# Fitting a minibinder to 3-hydroxyacyl-ACP dehydratase

A binder that covers a hydrophobic surface also takes water away from any polar groups lying within it. This site on 3-hydroxyacyl-ACP dehydratase from Campylobacterota poses that problem, mixing nonpolar side chains with charged groups and exposed backbone across helix, strand and loop.

Target sequence: MIDFPIPHIPPIKFVDSLISSDEKNASVKIKFDQIPTIGMLVEAAAQSSSGIDDGNKEKIQMGFLIALKNIKLLEEPLSKEYILNIHLDHKIENFKSFSFIVLDNDKKVASGSISISLEEV

Starting minibinder, 83 residues: GISVEIEDDPLMVIQFSAKAEIPAEVLKLVKNKKAKKIVKKAKKEAKKLNAFARIYIDYKTQKVELVVIYLPDGRSYSLEIEN

Predicted structure:
């Protein structure tokens, strides 16, 4: 580790704050240090899925993205801040499927569906 | 474990735990030489840190958009990307 002992160590956290949530939905303010790519928006959706309270909360446990569907960039991202709305579509054991929409004010910027497993594969 | 997800329009996602090996067929899906090098670097880093890695690649351009390393204690960071 002498030549490369410490990579960049800020937490990558695109989730800025939780606006609202219930057992099926979360609305999350997300922020980036740059204009985000679609990959960054999808990662923000994955992080935002933790905002939905399903009764089994380990805040440090990160899920595995096991499926992506219909990931679309609907408008050019022009901001570093967005609202991400995410909905829990299905939950079976440790698998959860979500749909999300990223908004710049009232403009839809991105949308898609993701599935997450809480167990390591 | 390792998983690869490909969506028609924008993204290929490659993920692996610290103990996973990357199958040759997964590496073949990464057609860009620089992107393939980044995937291998992320695997080496994940193994060293006993970490989970997630890599987002733009499917059409084959450029890496984001590498996230998730440490066992819950912290995460990105690797510097030279595309």
């Amino acid at each position: 580790m002498i030549d490369f002992p410490i990579p960049h160590i800020p937490p990558i956290k695109f989730v800025d704050s939780l606006i609202s949530s219930d057992e099926k939905n979360a609305s999350v303010k997300i922020k980036f240090d740059q204009i985000p790519t679609i990959g960054m928006l999808v990662e923000a959706a994955a992080q935002s899925s933790s905002g939905i309270d399903d009764g089994n909360k380990e805040k440090i446990q990160m899920g595995f993205l096991i499926a992506l569907k219909n990931i679309k960039l609907l408008e050019e991202p022009l901001s570093k801040e967005y609202i991400l709305n995410i909905h829990l579509d299905h939950k079976i054991e440790n698998f959860k499927s979500f749909s999300f929409i990223v908004l710049d004010n009232d403009k839809k910027v991105a949308s898609g569906s993701i599935s997450i497993s809480l167990e390591e594969v | 474990g390792i998983s690869v997800e490909i969506e028609d329009d924008p993204l290929m996602v490659i993920q692996f735990s610290a103990k996973a090996e990357i199958p040759a067929e997964v590496l073949k899906l990464v057609k860009n030489k620089k992107a393939k090098k980044i995937v291998k670097k992320a695997k080496k880093e994940a193994k060293k840190l006993n970490a989970f890695a997630r890599i987002y690649i733009d499917y059409k351009t084959q450029k890496v958009e984001l590498v996230v390393i998730y440490l066992p204690d819950g912290r995460s960071y990105s690797l510097e990307i030279e595309n």

All structures and outcomes described here are computed, and none has been measured in an experiment. Each variant is made from the best design so far, and its mutations are carried forward only if it improves on that design.

## The binder's C-terminal loop

With E80D, the binder is predicted to be on par with the starting design. Neither glutamate nor the shorter aspartate makes lasting contact with the target from this loop, and the charge is unchanged. E80 stays.

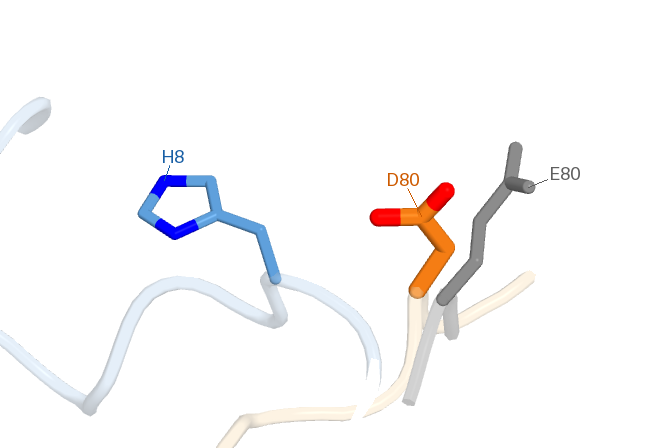
Binder mutation E80D near target H8, with the old side chain in gray, the new one in orange and the target in blue. Each close-up shows one of several predicted models, with close polar atoms joined by dashes; the text counts only contacts that most of the models share.

After E80N, the binder is expected to hold the target more tightly, and the mutation is kept. Asparagine also makes no lasting contact, although elsewhere binder Y70 now rests against target E43. Since aspartate is similar in size and made no difference, removing the negative charge may be what helps.

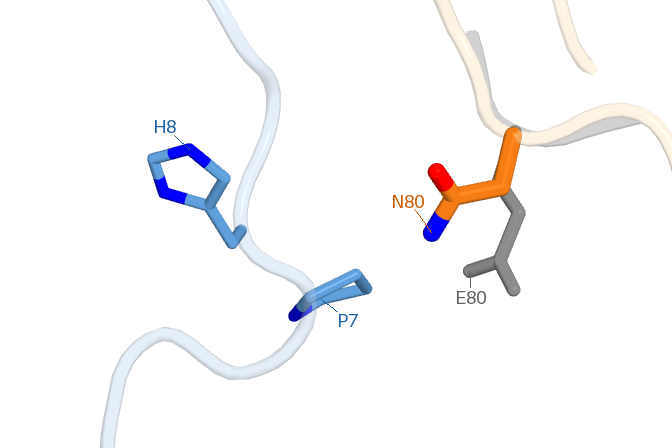
Binder mutation E80N, shown with target P7 and H8.

## The central strands and a neighboring loop

Compared with the best design so far, Q15V is predicted to be far worse and is discarded. Binder Q15, on the second strand, lies against target F64 and L65 and hydrogen bonds to the backbone of the latter. Valine is shorter and has no polar side-chain group to make that bond. This is a plausible cause, but the variant cannot be placed reliably on the target, so its contacts are unknown.

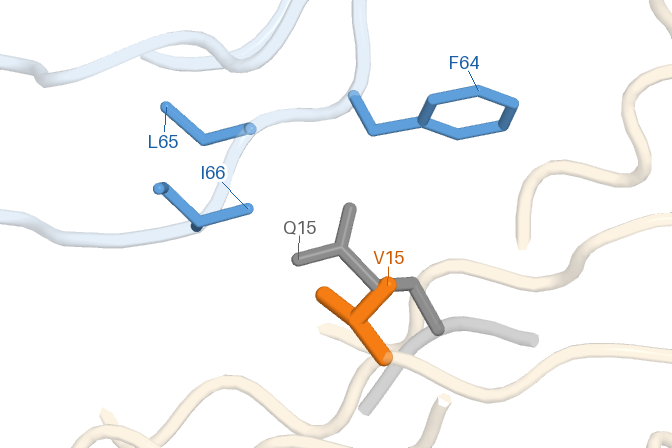
Binder mutation Q15V, shown with target F64, L65 and I66.

Against the target, the Y56R variant performs far worse in the model, and tyrosine stays. From the third strand, binder Y56 covers target G39, V42, E43 and L65 and hydrogen bonds to E43. Arginine might seem a natural partner for that glutamate, yet no dependable binding arrangement emerges. A flexible cation probably cannot replace the broad ring against the nonpolar surroundings.

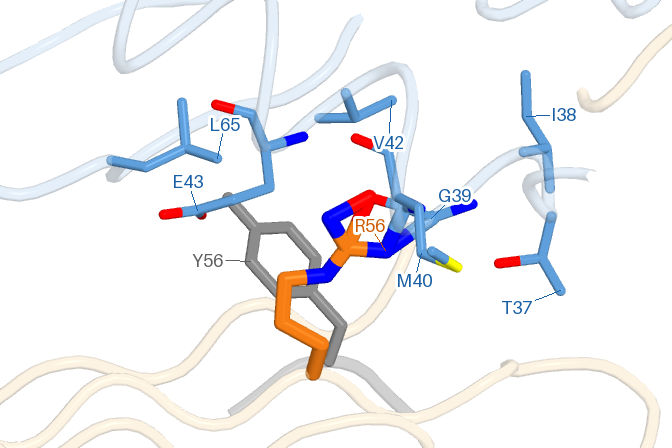
Binder mutation Y56R, with target residues including G39, V42, E43 and L65.

When R54Y is put into the binder, predicted affinity falls sharply, so it is rejected. Binder R54, also on the third strand, forms a salt bridge with target E43, hydrogen bonds to the backbone of target G63 and leans on target L65. The tyrosine variant has no convincing position on the target. A rigid, neutral ring cannot form the salt bridge and may also fit poorly where the slender arginine lies.

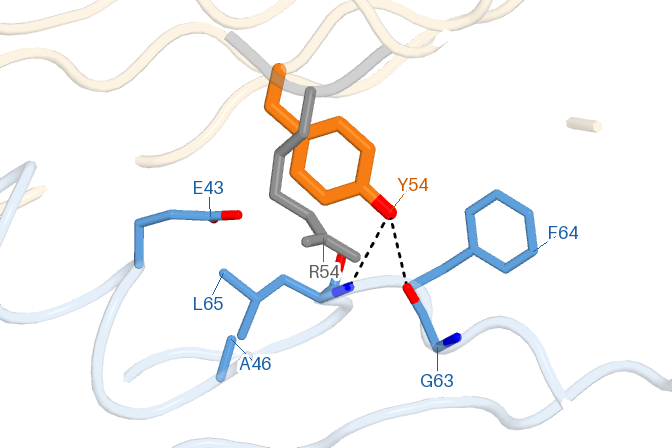
Binder mutation R54Y, with target residues including E43, G63 and L65.

With D9L, computed affinity worsens, and aspartate is retained. Binder D9 sits in a loop against target I71. Leucine only grazes target I38, I71, K72 and L73, while neighboring binder P10 loses its own contact with I71. The added hydrophobic surface apparently finds no snug place to settle.

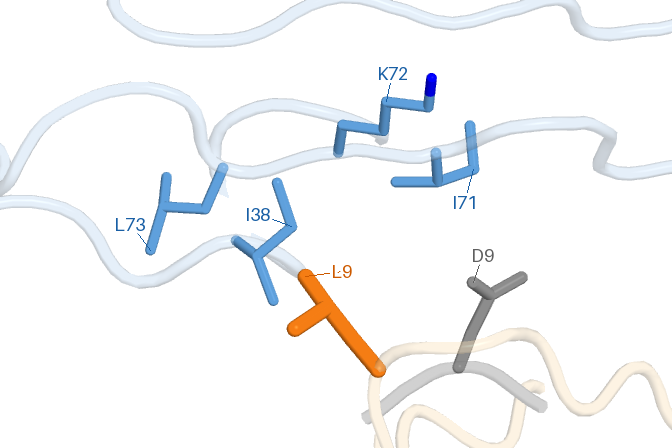
Binder mutation D9L near target I38, I71, K72 and L73, with the old binder laid onto the new pose.

The Y56D binder is predicted to be far looser than the best design so far and is set aside. No reliable complex is found. Aspartate removes the ring that covers target V42 and L65, and it would put a negative charge near target E43 in place of a hydrogen bond donor. Both changes are likely to be costly.

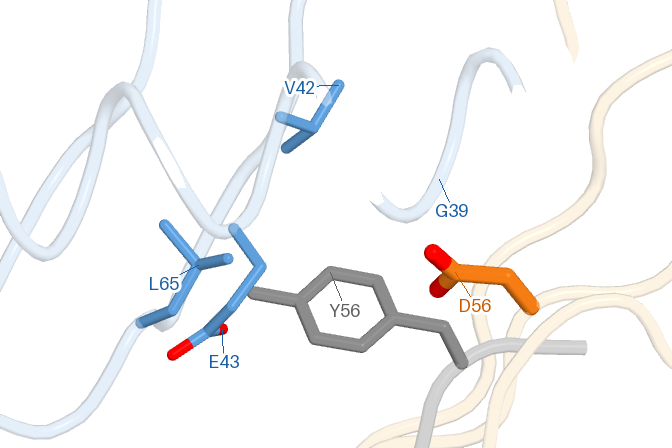
Binder mutation Y56D, shown with target G39, V42, E43 and L65.

## The outer strands and the second helix

After Y77N, the modelled binder holds on more tightly, and this becomes the best design so far. Binder Y77, on the fifth strand, rests on target I9, whereas asparagine merely brushes target I2 and F4. The binder also shifts on the target. The sparse new contacts do not explain the gain, which may come from that repositioning.

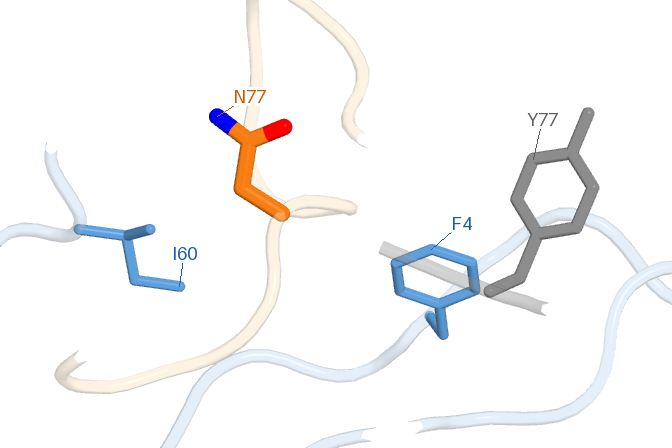
Binder mutation Y77N with target F4 and I60, the old binder being superimposed on the new pose.

Set beside that design, E5M is computed to be worse and is dropped. Binder E5, on the first strand, touches target I66, while methionine spreads across target L65, I66, A67 and L68. The binder moves, bringing its Y70 and S76 against target H8 but separating its L49 from target I6. Broader contact at one position may therefore come at the expense of the overall fit.

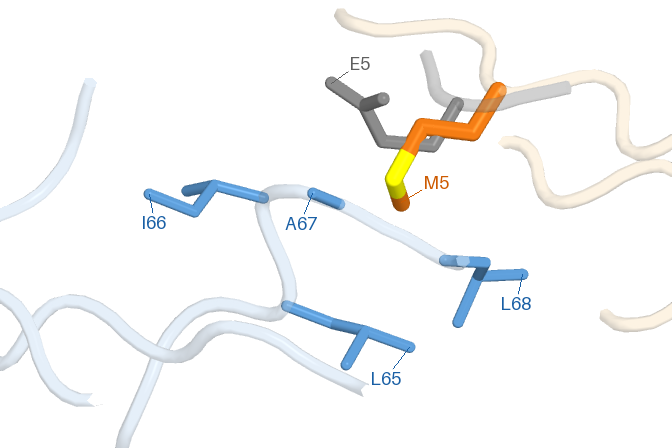
Binder mutation E5M, shown with target L65, I66, A67 and L68.

The E7D/Y56N/E65L/E82Q variant is predicted to perform far worse and is not kept. Beforehand, binder E7 lies against target L68, K69 and I71 and hydrogen bonds to the N70 backbone. Binder E65, on the fourth strand, bonds to target T37 and the G39 backbone, while binder E82 has no stable partner. The variant cannot be positioned with confidence. Losing binder Y56 is a reasonable suspect given its earlier replacements, but the mutations cannot be judged separately.

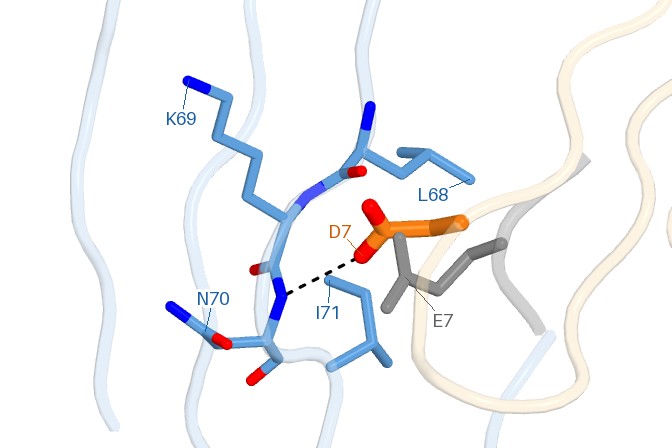
Binder mutation E7D, shown with target L68, K69, N70 and I71.

Introducing L49V lowers predicted affinity steeply, so leucine stays. Binder L49 reaches target I6 from the second helix. The shorter valine meets target F4 instead, and the binder shifts, setting its V13 against target L68 and its L79 against target I6. These exchanges do not readily explain so large a loss, though valine's lower preference for helices could contribute.

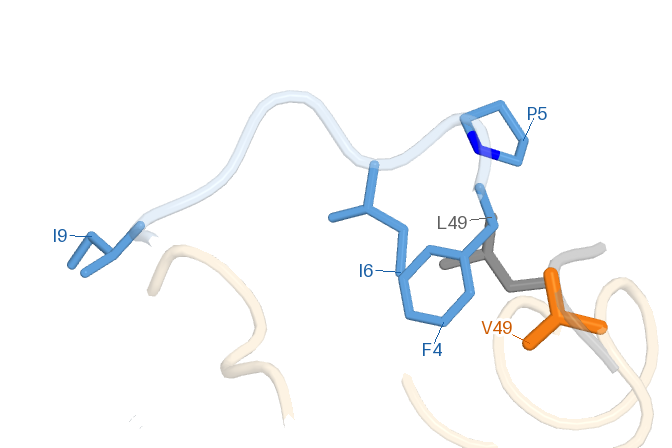
Binder mutation L49V, shown with target F4, P5, I6 and I9.

## The sheet face and its surrounding loops

With P10E/Y59H/E65L/N77Y, predicted affinity improves, and the whole set is carried forward. Binder E10 keeps proline's contact with target I71 but not with I38, and binder position 59 has no steady partner before or after. Binder L65 gives up glutamate's hydrogen bonds and lies against target T37 and G39, while the restored Y77 again meets target I9. The binder shifts, and its L11 also leaves target I38.

No single mutation can take the credit. The return of tyrosine, whose removal helped earlier, could mean that its value depends on the pose or that the other mutations outweigh its cost.

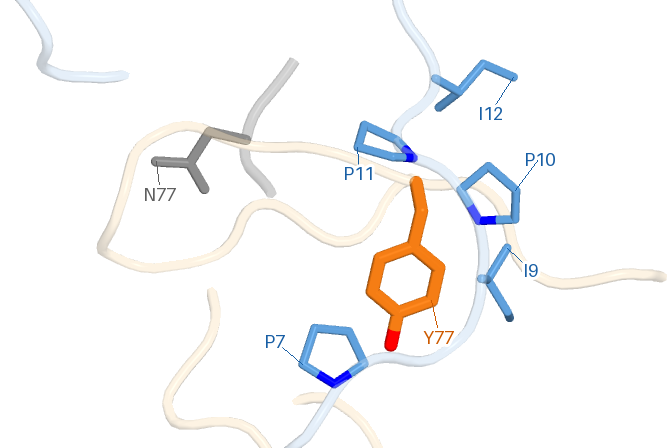
Binder mutation N77Y near target I9, P10, P11 and I12, with the old binder laid onto the new pose.

The I6A/Q15F/L65H/Y77M binder is expected to be much looser than the best design so far and is rejected. Binder I6 spans target L65 through L68, whereas alanine reaches only I66 and A67. Binder F15 still touches target F64 but loses glutamine's contact and backbone bond with target L65. Binder H65 keeps contact with target T37 and G39 and adds a bond to the G39 backbone, while binder M77 leaves target I9 and only skims I12.

Elsewhere, binder V4, L11 and V13 gain nonpolar contacts, but binder R54 parts from target L65 and binder S76 loses a bond to the target I12 backbone. The losses probably outweigh the gains, although their individual shares are unknown.

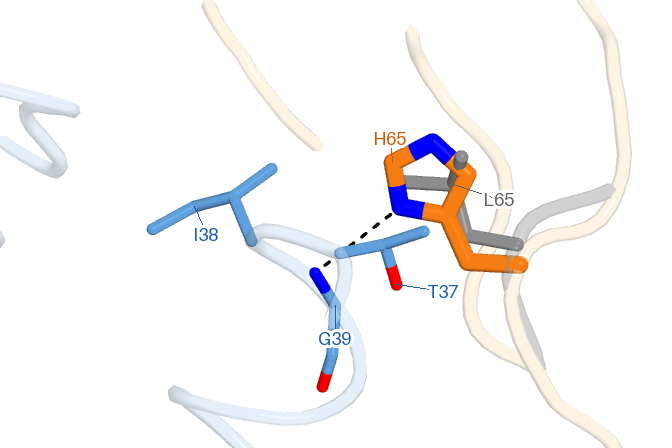
Binder mutation L65H, shown with target T37, I38 and G39.

After S17D/L29K, the binder is predicted to grip more tightly, and both mutations are kept. Binder position 17 lies in a loop and position 29 in the first helix, and neither has a lasting target contact before or after. An effect on surface charge or on the fold is possible, but the contacts offer no explanation.

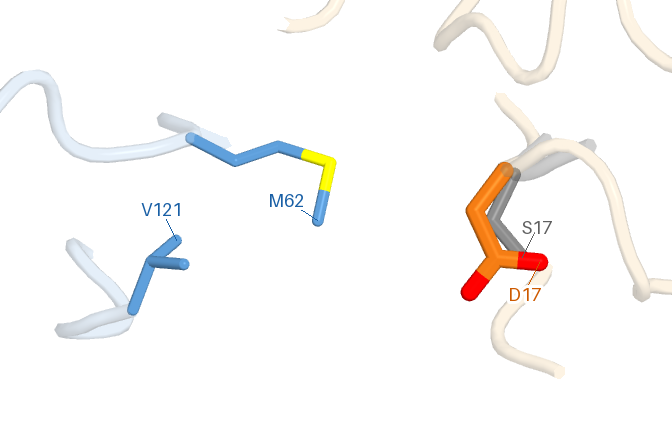
Binder mutation S17D, shown with target M62 and V121.

Relative to this updated design, Y56D is again computed to be far worse and is discarded. This time the contacts can be examined: aspartate touches only target G39, losing the tyrosine's contacts with target V42, E43 and L65. Binder R54 presses against target E43 but loses its bond to the G63 backbone, and binder L65 and L66 part from target G39 and F14, respectively. The tyrosine thus appears to support its neighbors' contacts as well as its own.

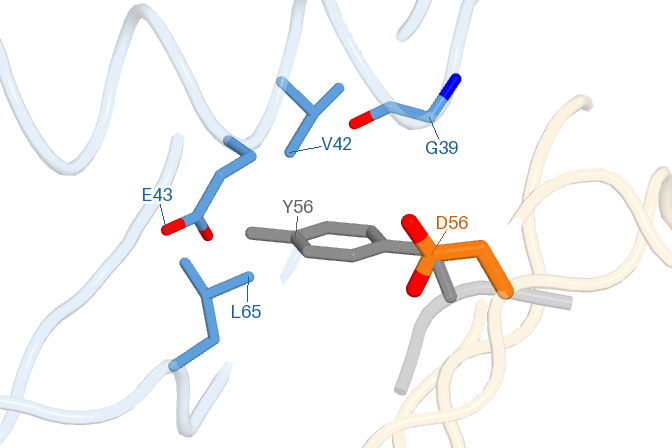
Binder mutation Y56D, drawn beside target G39, V42, E43 and L65.

Against the target, E10Y/K41R/L65F/D73P performs far worse in the prediction and is not adopted. Binder Y10 extends beyond target I71 to I38, K72 and L73, bonding to the L73 backbone, and binder R41 gains contact with target F4. Binder F65 meets target T37 and G39 as leucine does, while binder P73 loses aspartate's glancing contact with target I60.

The binder also moves, breaking the hydrogen bonds from its D8 to the target I71 backbone and from its Y70 to target Q47. Larger side chains or the restrictive proline may disturb the fit, but this variant cannot distinguish between them.

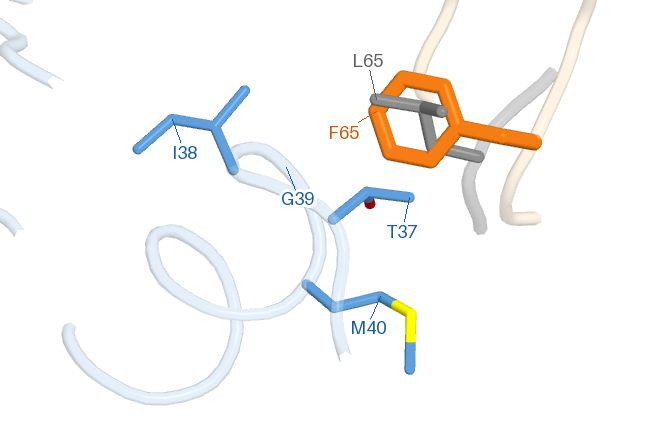
Binder mutation L65F, shown with target T37, I38, G39 and M40.

When Q15L/L65E is introduced, expected affinity falls greatly, and the pair is rejected. Binder E65 recovers its hydrogen bonds to target T37 and the G39 backbone. Binder L15 keeps contact with target F64 but neither touches nor bonds to target L65. Binder V4 also leaves target F64, and binder Y70 and S76 lose bonds to target Q47 and I12, respectively. Together with Q15V, this suggests that losing the glutamine is costly, although L65E may contribute.

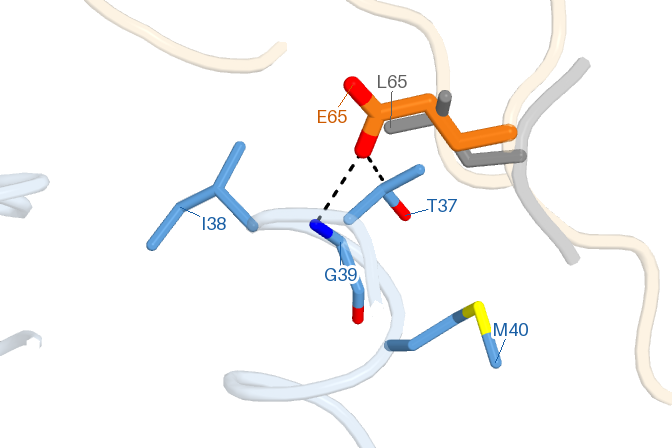
Binder mutation L65E, shown with target T37, I38, G39 and M40.

## The interface as a whole

The best design overall is the one reached with S17D/L29K, and it is predicted to bind far better than the start. It carries P10E/S17D/L29K/Y59H/E65L/E80N, with position 77 back at its original tyrosine.

Final sequence: GISVEIEDDELMVIQFDAKAEIPAEVLKKVKNKKAKKIVKKAKKEAKKLNAFARIYIDHKTQKVLLVVIYLPDGRSYSLNIEN

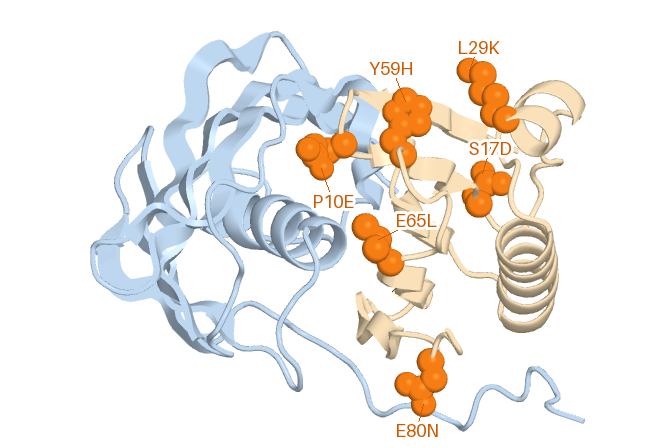
The final complex, with the target in pale blue, the binder in pale orange and side chains that differ from the start as orange spheres.

The predictions favor central side chains that both cover nonpolar surface and satisfy a polar group. Binder Y56 lays a ring over target V42 and L65 while bonding to target E43. Binder R54 supplies a positive charge for that glutamate and reaches the target G63 backbone, and binder Q15 offers an amide to the target L65 backbone. Every variant that replaces one of these residues is predicted to be far worse.

Around this center, the favored design sets binder I2, V4, I6, L11 and F52 against the target strand running from M62 to L68, and binder L65, L66 and V68 against the region from target T37 to E43. Binder D8, Y70 and S76 add hydrogen bonds, although none of these surrounding residues is tested alone. Single mutations favor leucine over valine at binder position 49 and a neutral amide over an acid at position 80, while the preference at position 77 remains unsettled.

The predictions argue against a charged replacement for binder Y56, a nonpolar one for Q15 or a tyrosine for R54. They also give no reward for the hydrophobic replacements tried at binder positions 5 and 9, favoring instead a rim that preserves the fit of the whole sheet.